The binder covers a mostly helical surface of the lysozyme inhibitor LprI N-terminal domain-containing protein from Pantoea cypripedii. That surface includes an adjoining loop and mixes charged, polar and hydrophobic side chains.

Target sequence: MKKINALFIFLFFYSVLCHSAGTQIEIEQLQEINDRSFEKMEAARKEVNKSIENQIKNTPERKKSILDLKKSWESTIQKKCTVEIYESLNTDAEIATRNRCLSLEYLKEKIFFDNVYP

The starting design is a 66-residue minibinder: MSEEARRIASELSELAREVFENPDDDAKKVLDEIEDRAKAIQNAYPDVNPSVLLQSVKQARRMIFN

Predicted complex (target, then binder):
């Protein structure tokens, strides 16, 4: 009994120490997750900008309409993603969850501009 | 004290979201104010960790001004 109790006490202390080290690692992992999700979202946003630039180059007479749509579309997806990620707001998951939502919305926007007016 | 600092950090996070959703001519000024207040919280109340708020401000600047 005392030998078993000492083993459980040792395992408890070891678990606490691992949890504290895991907490430091968790903070760094969260920052990396957030930064990685942001870079993926930025890459998707840059692809939209490239698609829009090609459309303006090919149909310069439609530049104003294209840019007006871009502005409205991108304002809408910001608001849409805030609604969609409601459960993640004010949590550690908010940044990455928003960035994943935006990445998918930018992909849809890119597909539209790639295929409008051949 | 630290409850009030947490409440202020939460309010700053909500304000950053509003800037991010509807950027206007004042967006830079508001993000600068949020960053200054978050750093003041970090210095005065180390138990209130505003690192996620500061990361949000950094990302919002890149979205709006890049």
């Amino acid at each position: 009994m005392k030998k078993i109790n000492a083993l459980f006490i040792f395992l408890f202390f070891y678990s606490v120490l691992c949890h504290s080290a895991g907490t430091q690692i968790e903070i760094e992992q969260l920052q990396e997750i957030n930064d990685r999700s942001f870079e993926k979202m930025e890459a998707a946003r840059k692809e939209v900008n490239k698609s829009i630039e090609n459309q303006i180059k090919n149909t310069p007479e439609r530049k104003k309409s294209i840019l007006d749509l871009k502005k409205s579309w991108e304002s809408t997806i910001q608001k849409k993603c805030t609604v969609e990620i409601y459960e993640s707001l004010n949590t550690d998951a908010e940044i990455a969850t928003r960035n994943r939502c935006l990445s998918l919305e930018y992909l849809k926007e890119k597909i539209f501009f790639d295929n409008v007016y051949p | 004290m630290s409850e009030e600092a947490r409440r202020i950090a939460s309010e700053l996070s909500e304000l950053a979201r509003e800037v991010f959703e509807n950027p206007d001519d004042d967006a830079k000024k508001v993000l600068d104010e949020i960053e200054d207040r978050a750093k003041a919280i970090q210095n005065a109340y180390p138990d209130v960790n505003p690192s996620v708020l500061l990361q949000s401000v950094k990302q919002a600047r890149r979205m709006i001004f890049n």

All structures and changes in binding described here come from computation, and none has been measured. Each step makes substitutions in the parent, meaning the best design so far, and is compared with it.

## Step 1: position 59

Q: What follows from changing glutamine 59 to asparagine in the binder's third helix?

A: The variant is predicted to bind worse, so the parent stays. Gln59 rests against the target's Phe38, whereas the Asn59 variant has no reliable pose. Asparagine keeps the amide but is one carbon shorter, so lost reach may be the problem.

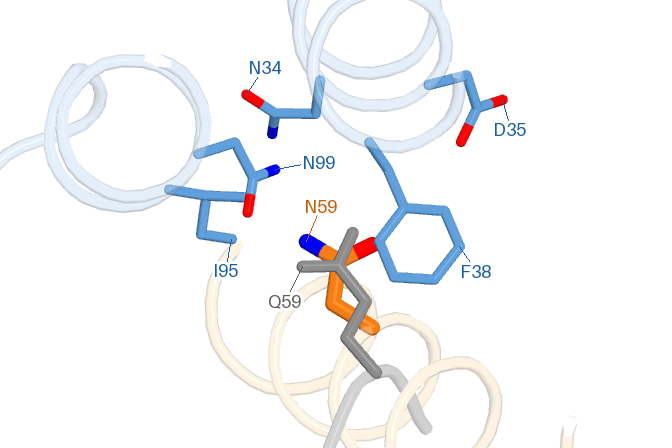
Glutamine 59 to asparagine near the target's Asn34, Phe38 and Asn99, with the old side chain gray, the new one orange and target residues blue. Only one of the repeated predictions is pictured each time, with dashes for its possible hydrogen bonds; the description keeps to bonds found in a majority of the models.

## Step 2: position 17

Q: How does the binder respond to changing arginine 17 to alanine in its first helix?

A: It is predicted to bind worse, and the substitution is dropped. Arg17 forms a salt bridge with the target's Glu94, hydrogen-bonds to Asn90 and packs against Leu89 and Arg98, despite sharing the latter's charge. The variant's placement is uncertain, but a methyl group could hardly replace those interactions.

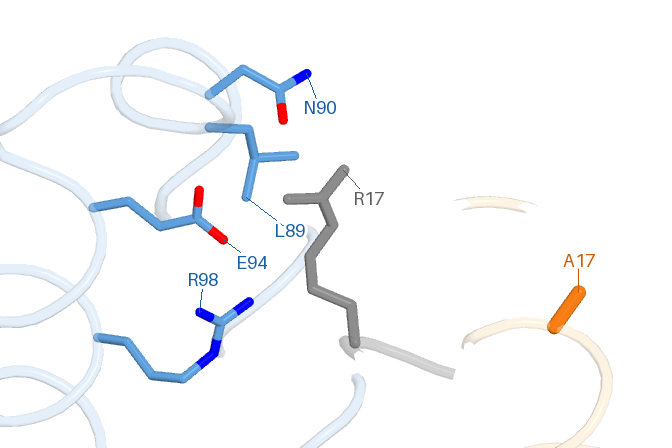
Arginine 17 to alanine, overlaid on the parent's pose, with the target's Leu89, Asn90, Glu94 and Arg98.

## Step 3: position 62

Q: What about arginine 62 to lysine, in the third helix?

A: Predicted binding is about the same, and the parent is retained. The binder's Arg62 lies against the target's Phe38 and pairs with Glu39. Lys62 keeps the packing but loses the salt bridge, suggesting that this charge pair contributes little.

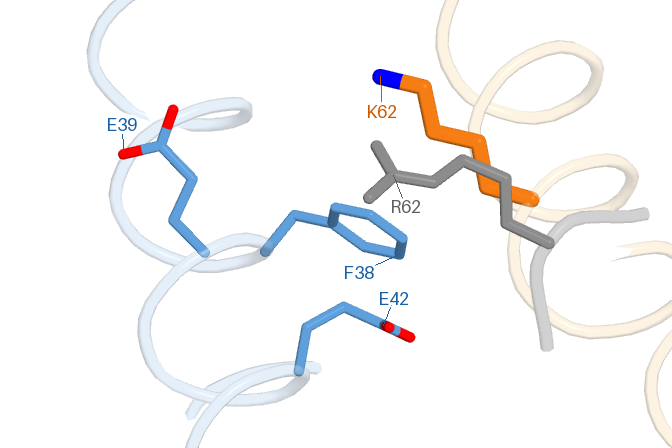
Arginine 62 to lysine beside the target's Phe38, Glu39 and Glu42.

## Step 4: position 56

Q: Also in the third helix, what does serine 56 to phenylalanine do?

A: It leaves predicted binding roughly unchanged and is not kept. The binder's Ser56 only grazes the target's Ile95. A ring offers more hydrophobic surface, but the variant cannot be placed with confidence, so whether it reaches Ile95 is unknown.

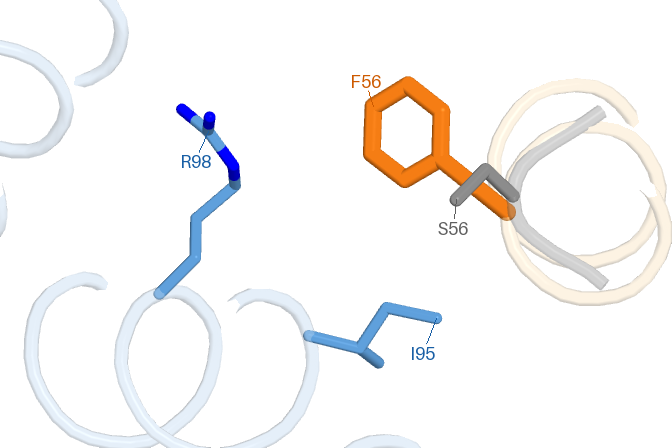
Serine 56 to phenylalanine near the target's Ile95 and Arg98.

## Step 5: position 55

Q: One residue earlier, what comes of changing glutamine 55 to histidine?

A: This design is predicted to bind worse and is set aside. The binder's Gln55 hydrogen-bonds to the target's Asn34, Asp35 and Gln31 backbone, while packing against Asn34 and Ile95. No dependable pose emerges for histidine, whose rigid ring may be unable to match the geometry of a flexible amide.

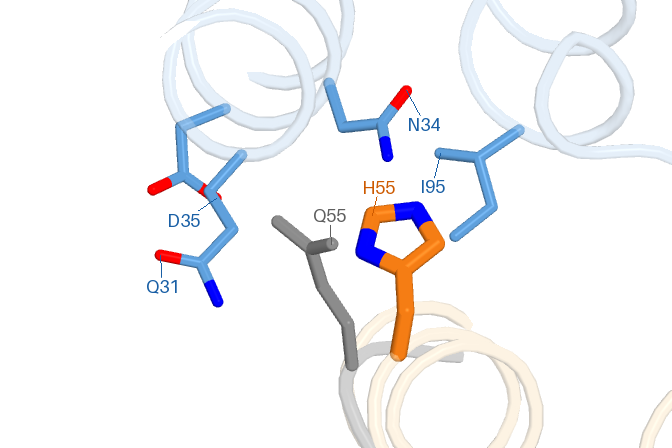
Glutamine 55 to histidine, superimposed on the parent's pose, with the target's Gln31, Asn34, Asp35 and Ile95.

## Step 6: positions 13 and 21

Q: What happens when the first helix takes both serine 13 to proline and glutamate 21 to leucine?

A: Together they are predicted to make binding worse, and neither is kept. The binder's Ser13 brushes the target's Asn90, and Glu21 hydrogen-bonds to Thr82. Proline can disrupt a helix, and leucine's side chain cannot form hydrogen bonds. Either could be responsible, and the variant's pose is too uncertain to help.

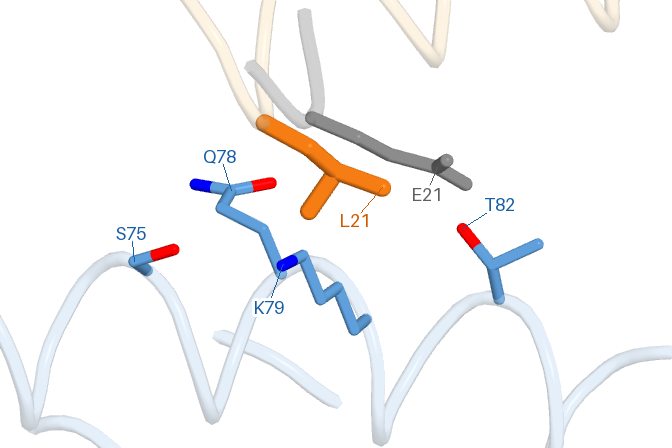
Glutamate 21 to leucine, laid onto the parent's pose, with the target's Ser75, Gln78, Lys79 and Thr82.

## Step 7: position 59

Q: How does glutamine 59 to phenylalanine fare in the third helix?

A: The variant is predicted to bind about as well as the parent, which stays. Like glutamine, Phe59 touches the target's Phe38, and it adds Asn34 and Ile95. The binder's Val52 gains packing on the target's Leu30, and Arg62 a salt bridge with Glu42. However, the binder's Gln55 stops packing on Asn34 and Ile95, so the ring may largely be taking over a neighbor's contacts.

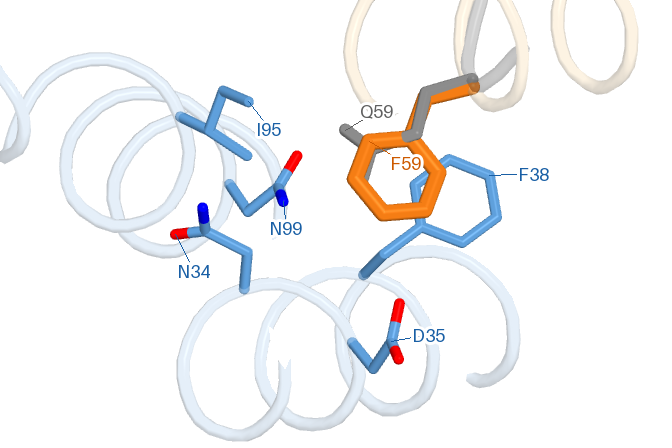
Glutamine 59 to phenylalanine among the target's Asn34, Phe38 and Ile95.

## Step 8: position 17

Q: In the first helix, what is the effect of arginine 17 to lysine?

A: Worse binding is predicted, so arginine remains. Lysine preserves the charge, yet the model cannot settle on a position for the variant. The binder's Arg17 engages the target's Asn90 and Glu94 together, which probably depends on its length and its broad guanidinium group as well as its charge.

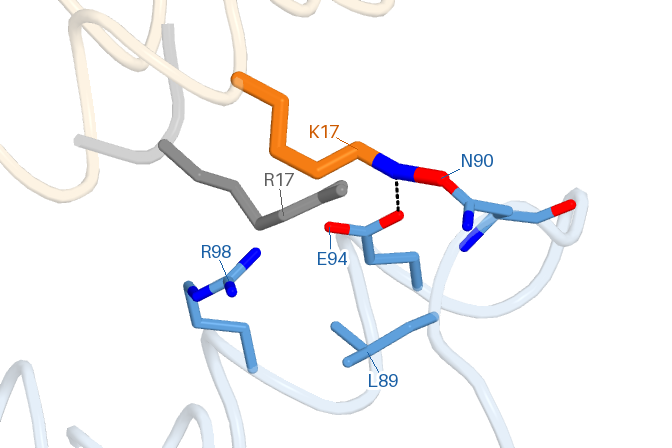
Arginine 17 to lysine near the target's Leu89, Asn90, Glu94 and Arg98.

## Step 9: positions 55 and 63

Q: What results from pairing glutamine 55 to leucine with methionine 63 to asparagine, both in the third helix?

A: The pair is predicted to bind worse and is discarded. Leucine cannot supply the side-chain hydrogen bonds of the binder's Gln55. Asparagine is shorter and more polar than Met63, which nestles against the target's Phe38 and Met41. Both look like chemical mismatches, but the pose is unresolved and their effects cannot be separated.

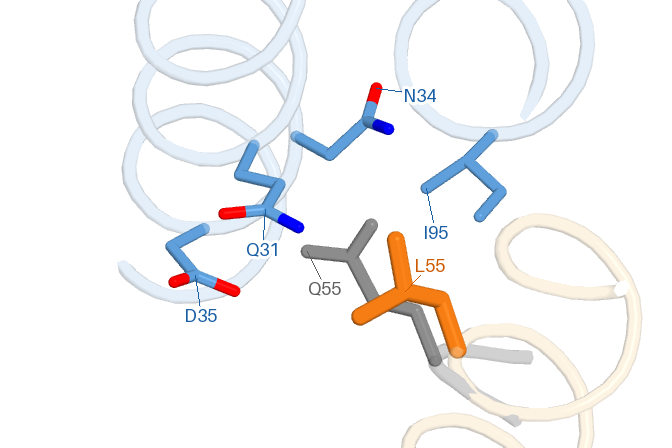
Glutamine 55 to leucine, overlaid on the parent's pose, with the target's Gln31, Asn34, Asp35 and Ile95.

## Step 10: position 20

Q: Where does phenylalanine 20 to lysine, in the first helix, leave the design?

A: It is predicted to bind worse, and the parent carries on. The binder's Phe20 makes only glancing contact with the target's Gln78, which does not explain the loss, and the variant lacks a trustworthy pose. A positive charge may be unwelcome near the target's Arg98.

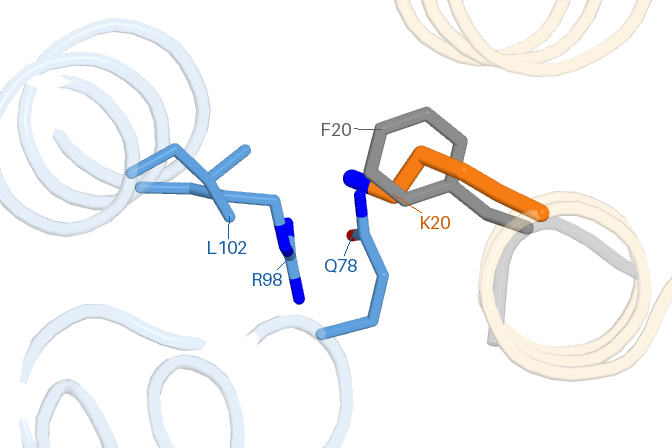
Phenylalanine 20 to lysine, superimposed on the parent's pose, with the target's Gln78, Arg98 and Leu102.

## Step 11: position 56

Q: What does serine 56 to methionine bring to the third helix?

A: The variant is predicted to bind better and becomes the parent. Met56 packs against the target's Ile95, which serine hardly reaches. Since phenylalanine brings no gain here, flexibility may matter alongside hydrophobicity. Elsewhere, the binder's Asn22 gains a hydrogen bond to the target's Ser75, while Gln55 loses its bonds to Asp35 and the Gln31 backbone.

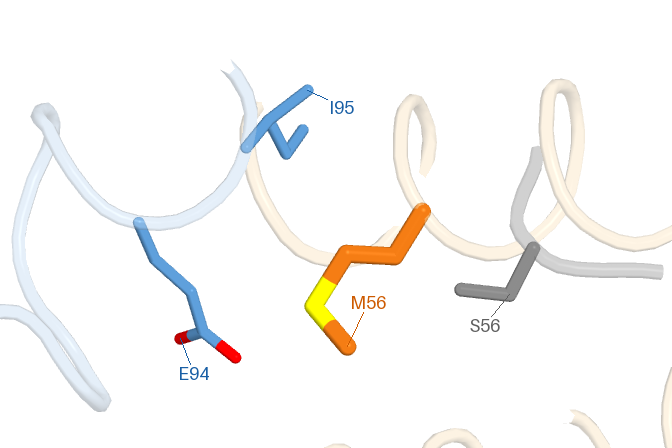
Serine 56 to methionine beside the target's Glu94 and Ile95.

## Step 12: positions 22 and 52

Q: What if asparagine 22 to aspartate, in a binder loop, accompanies valine 52 to asparagine in the third helix?

A: This combination is predicted to bind better, and both substitutions are carried forward. Asp22 keeps the hydrogen bond to the target's Ser75 and adds a salt bridge with Lys79. Asn52 trades valine's packing on the target's Ile95 for a hydrogen bond to Asp92. The binder's Gln55 also recovers the bonds lost in the previous step. Both new residues find complementary partners, but neither can take the credit alone.

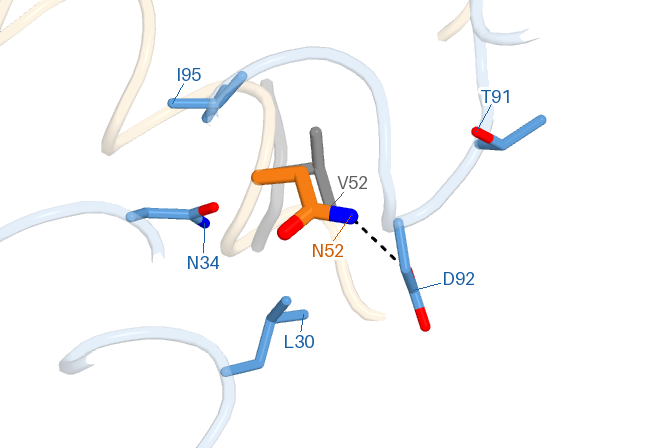
Valine 52 to asparagine near the target's Thr91, Asp92 and Ile95.

## Step 13: position 22

Q: In that same loop, how does aspartate 22 to histidine compare?

A: Histidine is predicted to bind worse, so Asp22 stays. His22 packs against and hydrogen-bonds to the target's Lys79, but the salt bridge and the bond to Ser75 disappear. The binder's Phe20 also loses the packing it has by now on the target's Arg98. A negative charge seems a better match for Lys79 than a largely neutral ring.

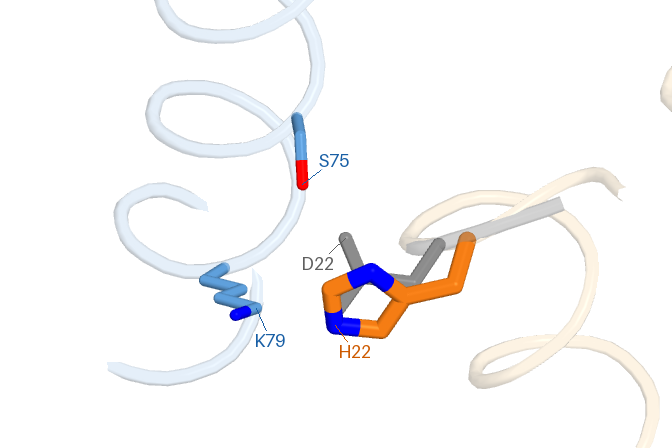
Aspartate 22 to histidine with the target's Ser75 and Lys79.

## Step 14: position 21

Q: What is the consequence of glutamate 21 to aspartate in the first helix?

A: The design is predicted to bind much worse and is dropped. In this parent, Glu21 packs along the target's Gln78 and Lys79, hydrogen-bonds to Thr82 and makes a backbone hydrogen bond with Ser75. Asp21 retains only Lys79 and Thr82, though the binder's Met63 picks up the target's Arg45. With charge unchanged, the shorter side chain is the likely cause.

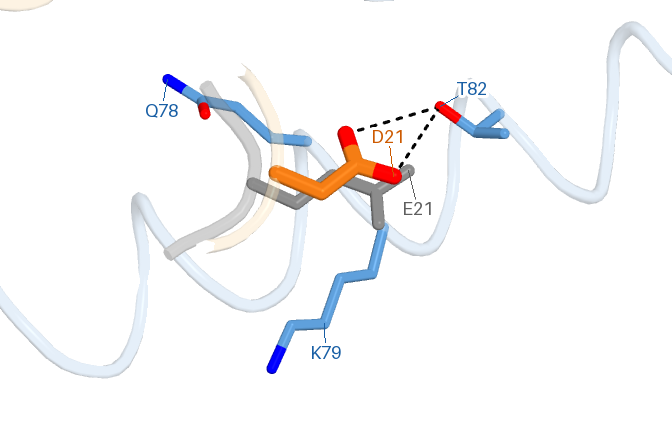
Glutamate 21 to aspartate against the target's Gln78, Lys79 and Thr82.

## Step 15: position 55

Q: How does the third helix take glutamine 55 to arginine?

A: Much worse binding is predicted, and glutamine is retained. Arg55 still packs on the target's Asn34 and Ile95 and forms a salt bridge with Asp35, but loses the contacts with Gln31 and the hydrogen bond to Asn34. The binder's Gln59 also loses a hydrogen bond that the parent makes to the target's Asn99. A charge pair apparently cannot replace a well-fitted amide here.

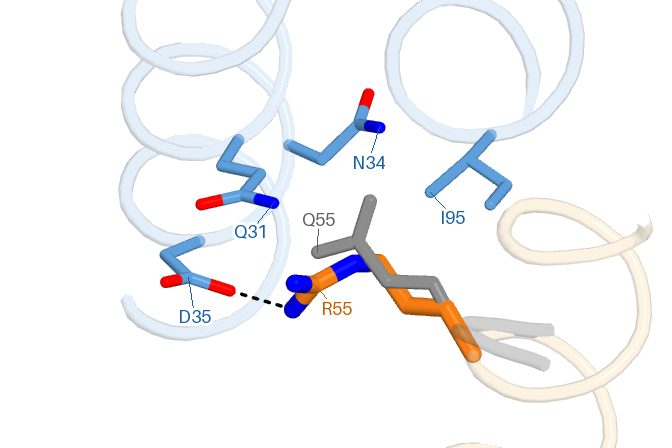
Glutamine 55 to arginine among the target's Gln31, Asn34, Asp35 and Ile95.

## Step 16: position 20

Q: Back in the first helix, what follows from phenylalanine 20 to leucine?

A: This variant is predicted to bind better and takes over as parent. Phe20 packs against the target's Gln78 and Arg98, while Leu20 touches only Gln78. The binder's Gln59 gains a hydrogen bond to the backbone of the target's Asn34. The local contacts do not explain the gain, though a smaller side chain that stays hydrophobic, unlike lysine, may let the binder settle more comfortably.

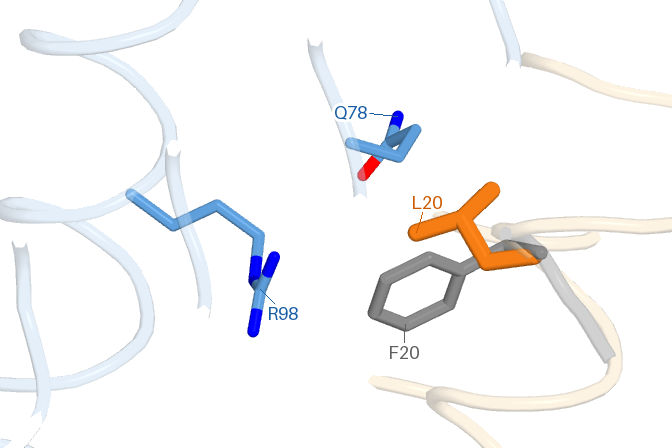
Phenylalanine 20 to leucine near the target's Gln78 and Arg98.

## Step 17: positions 21 and 55

Q: What happens with glutamate 21 to aspartate in the first helix plus glutamine 55 to serine in the third?

A: The double variant is predicted to bind much worse, and the parent stands. Asp21 keeps its contacts with the target's Ser75 and Lys79 but loses Gln78 and Thr82. Ser55 forfeits glutamine's hydrogen bonds and merely skims the target's Ile95. The binder's Asn49 gains a bond to the target's Asp92, while Gln59 loses its bond to the Asn34 backbone. Aspartate alone is predicted to be very costly in an earlier parent, so serine's share is unclear.

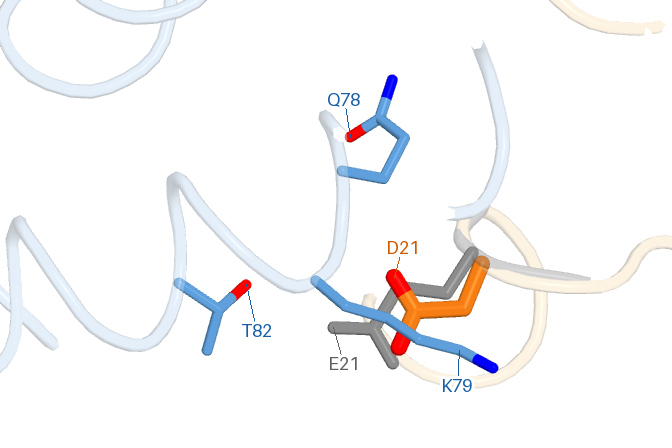
Glutamate 21 to aspartate beside the target's Gln78, Lys79 and Thr82.

## Step 18: position 17

Q: What comes of arginine 17 to histidine in the first helix?

A: It is predicted to bind much worse and is not adopted. His17 packs against and hydrogen-bonds to the target's Arg98, giving up Leu89, Asn90 and Glu94. The binder's Glu21 loses its bond to the target's Thr82, and Asp22 its links to Ser75 and Lys79, although Asn52 gains packing on Ile95. This spread of losses suggests that Arg17 helps position the whole helix.

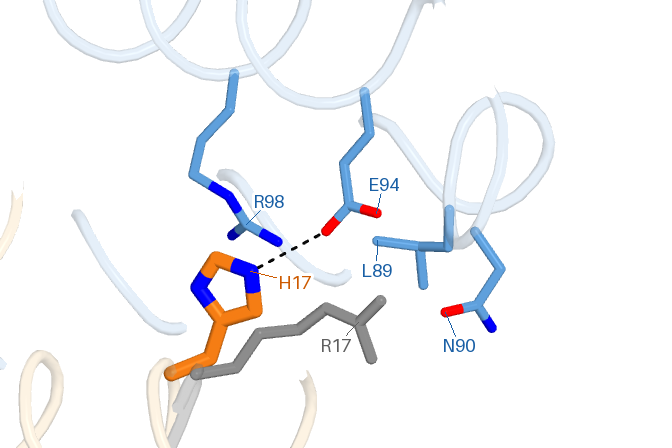
Arginine 17 to histidine with the target's Leu89, Asn90, Glu94 and Arg98.

## The final design

The best design comes from step 16 and carries phenylalanine 20 to leucine, asparagine 22 to aspartate, valine 52 to asparagine and serine 56 to methionine. It is predicted to bind much better than the start, with a confidently modelled interface.

Final sequence: MSEEARRIASELSELAREVLEDPDDDAKKVLDEIEDRAKAIQNAYPDVNPSNLLQMVKQARRMIFN

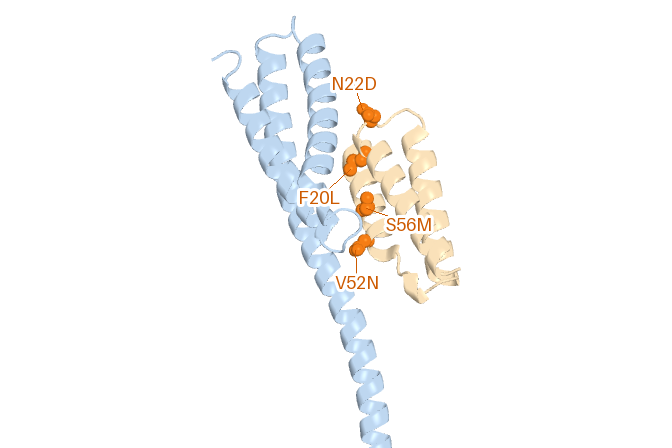
The whole final complex, with the target pale blue, the binder pale orange and side chains that differ from the start as orange spheres.

## What the target wants

Along the binder's first helix and following loop, the predictions favor arginine at 17 to span the target's Leu89, Asn90 and Glu94, and full-length glutamate at 21 to lie along Gln78 and Lys79 and reach Thr82. They prefer a moderately sized hydrophobic residue, leucine, at 20 against the target's Gln78, and aspartate at 22 facing Ser75 and Lys79.

On the third helix, they favor glutamine at 55 for hydrogen bonds with the target's Gln31, Asn34 and Asp35, and flexible methionine at 56 against Ile95. The binder's Gln59, Arg62 and Met63 cover the target's Phe38, with phenylalanine tolerated at 59 and lysine at 62. The binder's Asn52 suits the target's Asp92, although neither it nor Met63 is tested alone.

The predictions argue against shortening the binder's side chains at 21 or 59, placing lysine at 20 or histidine at 22, and replacing Arg17 or Gln55. At these positions, reach and hydrogen-bond geometry appear to matter enough that even a chemically similar replacement can lower predicted binding.